Learning a binding site one edit at a time: a small binder for a bacterial response regulator

The target is a transcriptional regulatory protein from an Acholeplasmataceae bacterium, and the chain used here may be one domain of it. Proteins of this family typically switch genes on or off in response to a signal.

Target sequence: MIRAIIVEDDPMVAEINKRYLSEFQDIEVTEIFKNGRDALGYLSKNPVDLIILDITMPVLDGLELAKIIRENRINSDIIVVTAANDIEHLDEMLRYGVIDYLIKPFDRNRFNKAINKFLKKANLFSRQNELRQEEIDSIFNAKNQYDNELEKGIQAPTLEKIKNYIVSSGKTRFNCDFLAQELNLSKVTIRRYLNYLVEEDYLINTVDYETGGRPSIIYILK

The site combines several surfaces. One helix offers Met12, Glu15, Ile16, Arg19 and Tyr20, a mix of greasy and charged groups. Beside it, a loop presents Lys104, Pro105, Phe106 and Asp107, leading into Arg108. A third stretch, from Ser186 to Arg192, is rich in positive charge.

The binder is a 66-residue miniprotein made of three helices.

Starting binder sequence: MTKKEILTKLFELFSKFQPDNLQEDWNIMFEYMDIFGIDPDKIEKDDMPKEYYEKFEKLKEKIENA

Predicted structure:
Amino acid sequence: MIRAIIVEDDPMVAEINKRYLSEFQDIEVTEIFKNGRDALGYLSKNPVDLIILDITMPVLDGLELAKIIRENRINSDIIVVTAANDIEHLDEMLRYGVIDYLIKPFDRNRFNKAINKFLKKANLFSRQNELRQEEIDSIFNAKNQYDNELEKGIQAPTLEKIKNYIVSSGKTRFNCDFLAQELNLSKVTIRRYLNYLVEEDYLINTVDYETGGRPSIIYILK
Amino acid sequence: MTKKEILTKLFELFSKFQPDNLQEDWNIMFEYMDIFGIDPDKIEKDDMPKEYYEKFEKLKEKIENA
């Protein structure tokens, strides 16, 4: 069980982070802190694997917390969350070796990409005493199925959400308008994912003349 | 937090995004509303500051007509 904390002074954003993390069954949010001081006190007494850290907090801000974590060699991975993106803060966080750097507001897909980077690293290190060159390359190069999906605008968690809905619905025929409404995603987003699934031979597409008015494209589960 | 407080902070969070990206920002805003149990079809004038409500209604209309 992966132990995570959230360090975020905005209760709306903290709840969003918690909700997004709750979809990962291997991750438990053990505490939520509104400031870096309380978070640091907890970290000194409790093992934590992952920290979702807002670097713009007012008391012992996230920049200072990240610095102290690395100077004290606390073995926690950090995903940074911030309202602003400037080159100096980003450069500093990269030197501290953070997993990822998120600009608020972010969607579930971007959040899940960051978590999946962490999970990939954690899984590889937990399985073996030694790594092959291909495994090392997978950590640094990020050219895998998830990265190829990202280059095509495909986020793994959103893809899984759509696939899971298709399977659980019991239906084999879908159109973009229906799925957009059911999944609360834009028609453009749904079309991009459905077309990707056609390219992957998971779906086929065809024209439906039975919709009334102009013909529409439907997608059929193979 | 009250519905008005949530919606006000939500629009403050999104206030720096450019109009050309508004469709994608709207999808994120929609996700956040769902997390807090807010039905976008039941948002009324008094649920947020007037300028935010006007922007919300224009965005909603644009999305429904797409």

In the starting model, helix 1 of the binder lies against Met12 and Pro105, while helix 2 covers Ile16, Tyr20 and Phe106. Each round changes this binder, or the best version of it so far, which we call the template. Both the structures and the outcomes below are computer predictions judged at the interface, not laboratory measurements.

What happens if leucine takes the place of Tyr32? This helix 2 residue packs against the target's Ile16, Tyr20 and Pro105, and its side chain hydrogen-bonds to the backbone of Phe106. The edit is computed to be strongly unfavorable, so the template stays as it is. The model no longer places the binder reliably, so no new contacts can be read. Leucine is greasy but has neither a ring nor a hydroxyl, which may be why it cannot stand in for tyrosine.

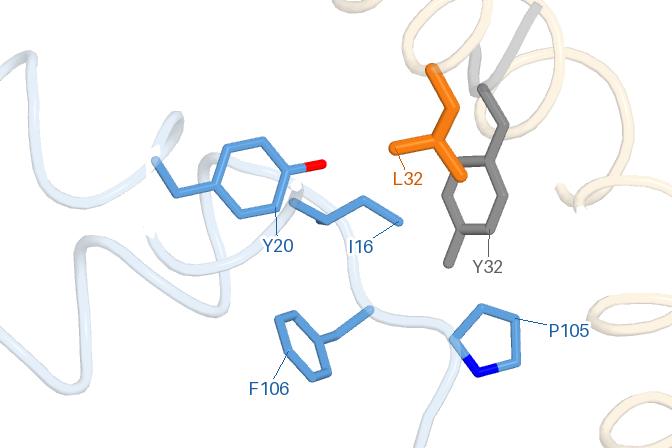
Leucine in place of Tyr32, with the target's Ile16, Tyr20, Pro105 and Phe106; the old side chain is gray, the new one orange and the target's residues blue. Here and below, any dashes link polar atoms that lie close in one sampled model; the description keeps to bonds found in a majority of the models.

Next, what does glutamate do in place of Phe30? The phenylalanine sits on helix 2 without a steady contact to the target. This edit is computed to be favorable, and it joins the template. Glu30 forms a salt bridge with the target's Arg191. The binder also settles differently: Glu31 gains a salt bridge with Arg192, and Asp34 reaches Ser186 and Val188. A negative charge facing a positively charged surface is the likely reason.

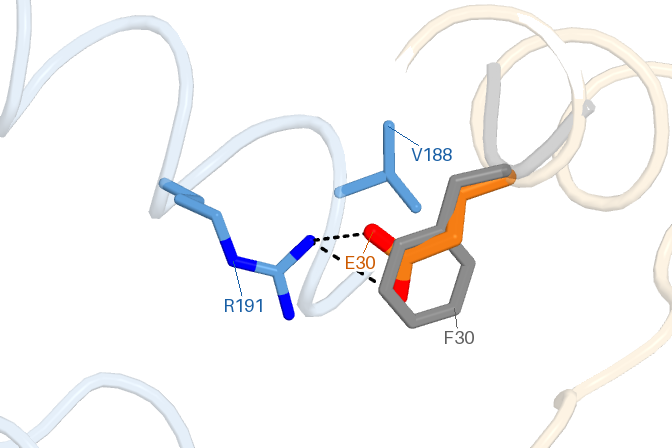
Glutamate in place of Phe30, with the old binder laid onto the new pose and the target's Val188 and Arg191 drawn.

Can histidine replace Ile35? The isoleucine, on helix 2, packs against Ile16, Arg19 and Tyr20 of the target, and its backbone hydrogen-bonds to Arg19. The edit is computed to be strongly unfavorable and is dropped. His35 keeps all of those contacts and even adds a hydrogen bond to Arg108, but the binder's Glu31 and Tyr32 no longer pack on Tyr20, and Asp39 loses a salt bridge with Lys187. Perhaps a polar ring suits this partly greasy spot less well than a plain hydrocarbon.

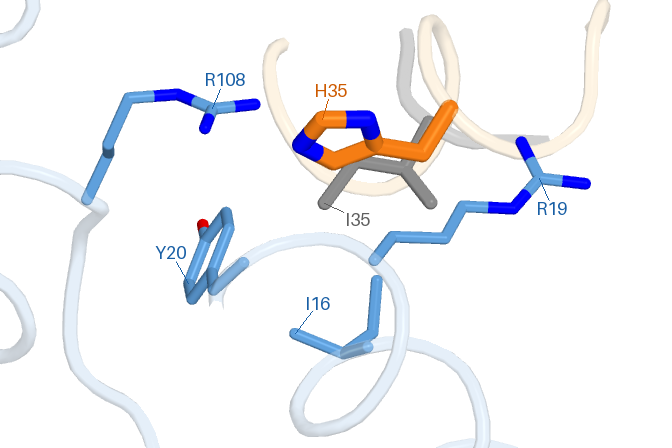
Histidine in place of Ile35, with the target's Ile16, Arg19, Tyr20 and Arg108.

What about methionine in place of Phe14? This helix 1 residue packs on the target's Pro105. The outcome is computed to be unfavorable, and the template is unchanged. Met14 still packs on Pro105, while neighboring Leu13 lets go of Lys104. The flat aromatic ring may simply suit the proline better than a flexible chain does.

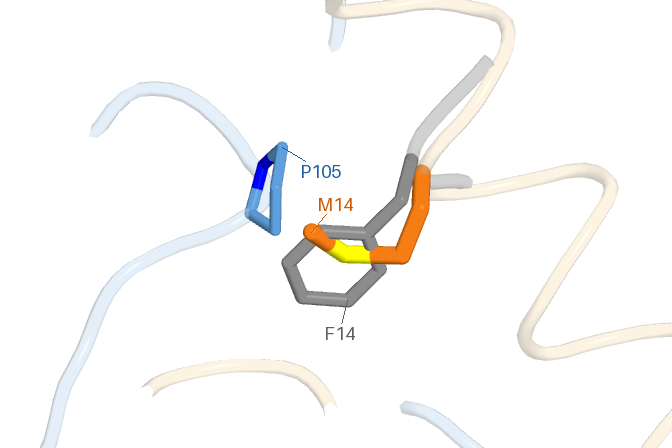
Methionine in place of Phe14, with the target's Pro105.

Back at position 35, how does tyrosine fare in place of the isoleucine, which still holds Ile16, Arg19 and Tyr20? Again the edit is computed to be strongly unfavorable, and Ile35 stays. Tyr35 packs on the same three residues and hydrogen-bonds to Arg108, but the backbone bond to Arg19 is gone, as are Tyr32's packing on Pro105 and Asp39's salt bridge with Lys187. As with histidine, an added polar contact does not appear to make up for losing the compact, greasy side chain.

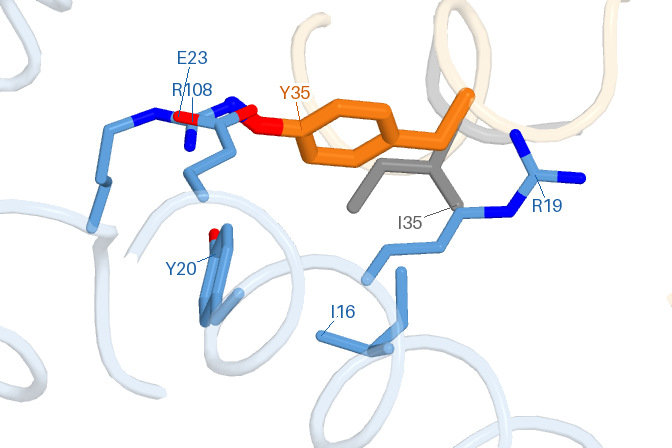
Tyrosine in place of Ile35, with the target's Ile16, Arg19, Tyr20, Glu23 and Arg108.

Now three edits arrive together: isoleucine in place of Phe17, glutamine in place of Glu24 and glutamine in place of Lys55. What do they do as a set? In the template, none of the three old residues has a steady contact with the target. The set is computed to be favorable, and all three edits are carried forward. Ile17, in the loop after helix 1, now packs on Pro105. Gln24 only grazes Asp107, Gln55 touches nothing, and Tyr32 gives up its packing on Tyr20. The new greasy contact at Pro105 may help, but the round cannot say which edit deserves the credit.

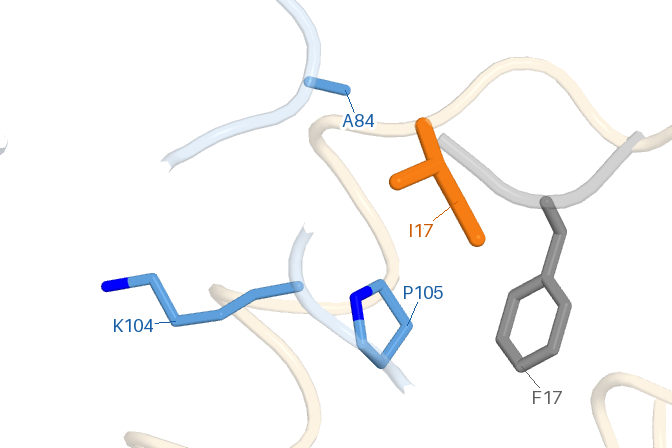
Isoleucine in place of Phe17, with the old binder laid onto the new pose and the target's Ala84, Lys104 and Pro105 drawn.

Does it matter if asparagine replaces Asp34? On helix 2, the aspartate hydrogen-bonds to Ser186 and packs on Val188. The edit is computed to be unfavorable, and Asp34 remains. Asn34 makes only a light contact with Leu185. Elsewhere, Glu30 loses its salt bridge with Arg191, and Glu64 loses its contacts with Arg214. The two side chains are close in size, so the missing negative charge is a plausible cause on such a positive surface.

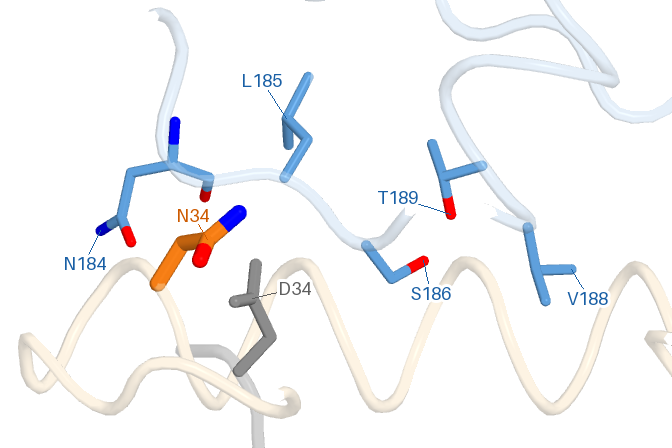
Asparagine in place of Asp34, with the target's Asn184, Leu185, Ser186, Val188 and Thr189.

What if phenylalanine replaces Leu10, isoleucine replaces Glu30 and glutamine replaces Glu64? Leu10 packs on Met12, Glu30 pairs with Arg191 and packs on Val188, and Glu64 pairs with Arg214. Together these edits are computed to be strongly unfavorable, and none is kept. Phe10 still packs on Met12, but Ile30 and Gln64 have no steady contact. The binder shifts, and the contacts of Glu31 with Arg192 and of Asp34 with Ser186 and Val188 vanish too. Removing two negative charges from a basic surface probably contributes, though the edits cannot be separated.

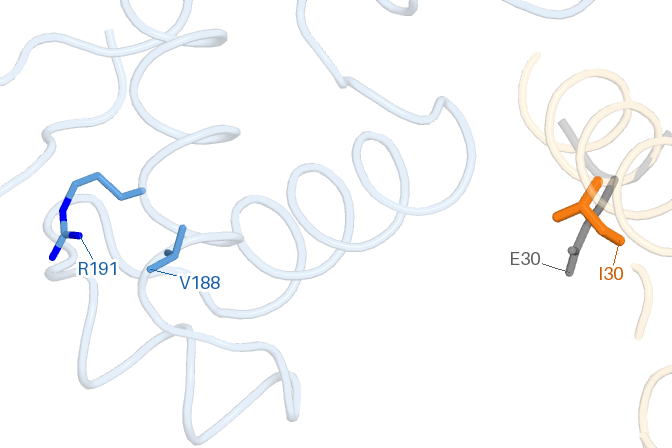
Isoleucine in place of Glu30, with the target's Val188 and Arg191.

Another trio follows: isoleucine in place of Lys9, tyrosine in place of Glu31 and threonine in place of Tyr32. What becomes of the interface? Lys9 pairs with Asp10 and packs on Pro11 and Met12. Glu31 bonds to Tyr20, forms salt bridges with Arg108 and Arg192, and packs on Tyr20 and Val188. Tyr32 packs on Ile16 and Pro105 and bonds to the backbone of Phe106. The result is computed to be strongly unfavorable, and the template holds. The binder has no dependable placement in the model. The edits remove two charged side chains and an aromatic one at once, so the loss cannot be pinned on any of them.

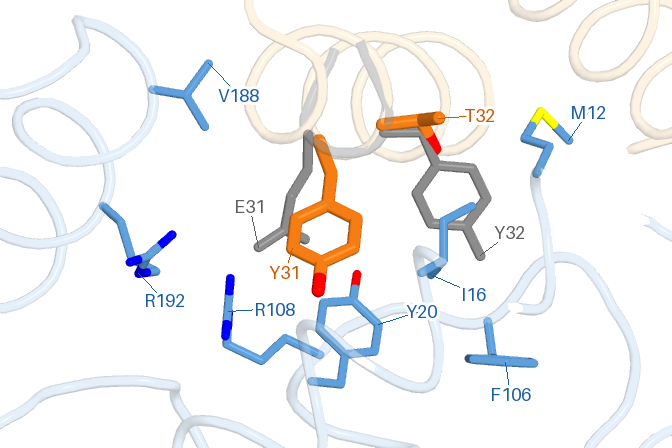
Tyrosine in place of Glu31 and threonine in place of Tyr32, laid onto the earlier pose, with the target's Met12, Ile16, Tyr20, Phe106, Arg108, Val188 and Arg192.

How do valine in place of Leu13, tyrosine in place of Gln24 and arginine in place of Phe36 behave together? Leu13 packs on Pro105, Gln24 grazes Asp107, and Phe36 packs on Met12, Glu15 and Ile16. This set, too, is computed to be strongly unfavorable and is set aside. Once more the binder's position cannot be trusted. Putting a charged arginine where a greasy ring met Met12 and Ile16 may be part of the problem, but the round does not isolate it.

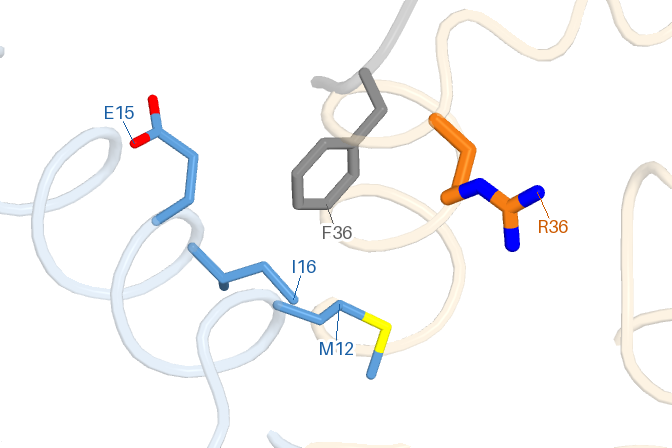
Arginine in place of Phe36, laid onto the earlier pose, with the target's Met12, Glu15 and Ile16.

Is the ring of Tyr32 enough without its hydroxyl? Phenylalanine in place of Tyr32 tests this, with the tyrosine packing on Ile16 and Pro105 and bonding to the backbone of Phe106. The edit is computed to be strongly unfavorable, and Tyr32 stays. Phe32 packs on Ile16, Pro105 and also Tyr20, yet the hydrogen bond is gone. Since the greasy contacts survive, the lost hydroxyl is the likeliest explanation.

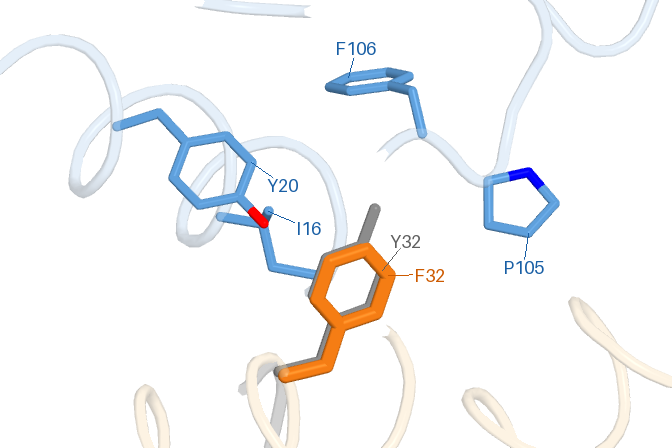
Phenylalanine in place of Tyr32, with the target's Ile16, Tyr20, Pro105 and Phe106.

Do residues away from the target matter? Here serine replaces Pro19, phenylalanine replaces Met29 and lysine replaces Glu44, and none of the old residues has a steady contact. The set is computed to be strongly unfavorable, and the template is untouched. The new residues make no steady contact either. Met1 stops packing on Met12 and Glu64 on Arg214, while Tyr32 gains packing on Tyr20. These modest changes do not explain so large an effect.

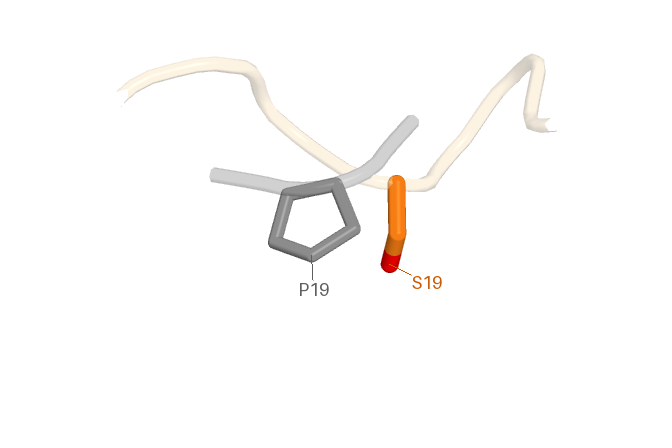
Serine in place of Pro19, with no target residue close enough to be drawn.

What if alanine replaces Leu13, methionine replaces Phe14 and tyrosine replaces Asp39? Leu13 and Phe14 both pack on Pro105, and Asp39 lightly touches Lys187. The combination is computed to be strongly unfavorable, and nothing is carried over. Ala13 still packs on Pro105, Met14 merely brushes it, and Tyr39 packs on Asn184. As the binder shifts, Gln23 gains contacts with Gly153 and Arg192, but Leu10 leaves Met12 and Glu30 loses Arg191. Smaller or more flexible side chains may grip Pro105 less well; the share of each edit is unknown.

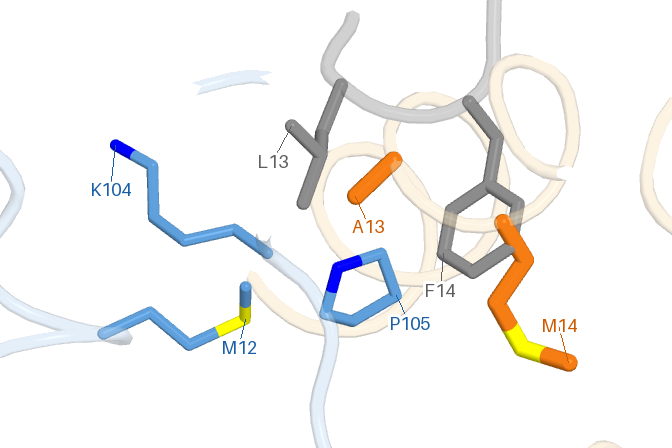
Alanine in place of Leu13 and methionine in place of Phe14, with the target's Met12, Lys104 and Pro105.

Can a charge be reversed at Asp41? Arginine takes the place of this loop residue, which forms a salt bridge with Lys187. The edit is computed to be neutral, neither favorable nor unfavorable, and the template keeps its aspartate. Arg41 now sits near Lys187, like charge beside like charge. The contacts alone would suggest a penalty, so this salt bridge perhaps counts for little in the prediction.

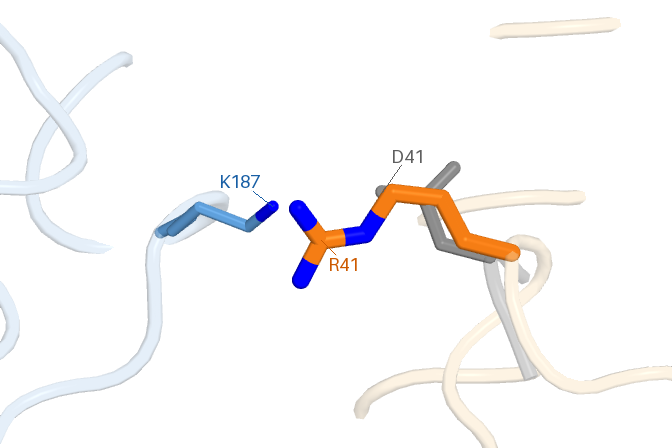
Arginine in place of Asp41, with the target's Lys187.

Finally, what do tryptophan in place of Phe11, asparagine in place of Pro19 and glutamate in place of Asp46 do? None of the old residues has a steady contact with the target. The set is computed to be unfavorable, and the template stands. The new residues make no steady contact either. Tyr32 gains packing on Tyr20, while Lys60 comes close to the like-charged Arg214. That crowding may cost something, but the contacts give no clear account.

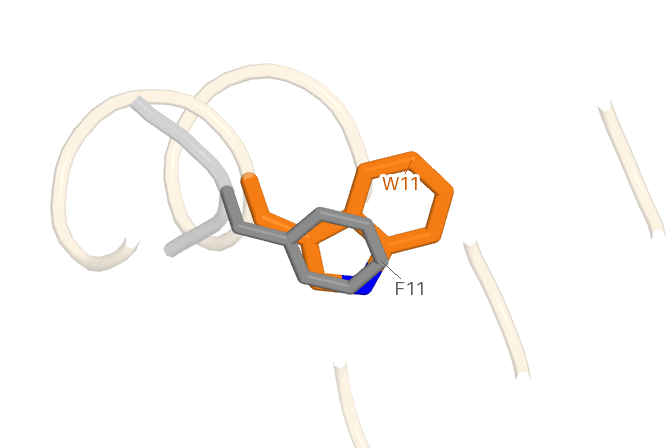
Tryptophan in place of Phe11, with no target residue close enough to be drawn.

The best design overall is therefore the template with four edits: glutamate in place of Phe30, isoleucine in place of Phe17, and glutamine in place of both Glu24 and Lys55. Compared with the starting binder, it is computed to be strongly favorable.

Final binder sequence: MTKKEILTKLFELFSKIQPDNLQQDWNIMEEYMDIFGIDPDKIEKDDMPKEYYEQFEKLKEKIENA

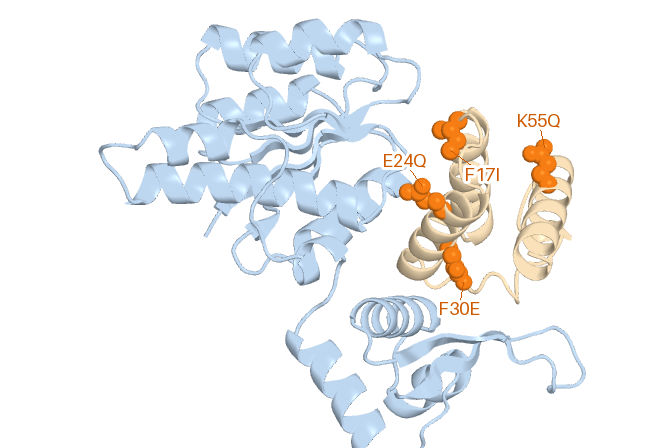
The whole final complex, with the target pale blue, the binder pale orange and the side chains that differ from the start shown as orange spheres.

What does this target want from a binder? The predictions favor tyrosine at position 32, where both the ring and the hydroxyl seem to matter: leucine and phenylalanine each fare much worse. They favor isoleucine at 35, against Ile16, Arg19 and Tyr20, over polar rings. At 14, phenylalanine is preferred to methionine against Pro105. Leu13 and Ile17 add greasy contacts to that same proline, and Phe36 covers Met12 and Ile16, but these three positions were tested only in combinations.

Facing the basic stretch, the predictions favor negative side chains: glutamate at 30 and aspartate at 34, with Glu31 and Glu64 probably helping in the same way. Lys9 plausibly does the reverse job, pairing with Asp10. Asp41 looks replaceable.

What to avoid, then, is trimming Tyr32, putting polar rings at 35, or stripping negative charge from the side facing Arg191 and Arg192. Edits far from the target also deserve caution, since two such sets are predicted to do harm that the contacts do not explain.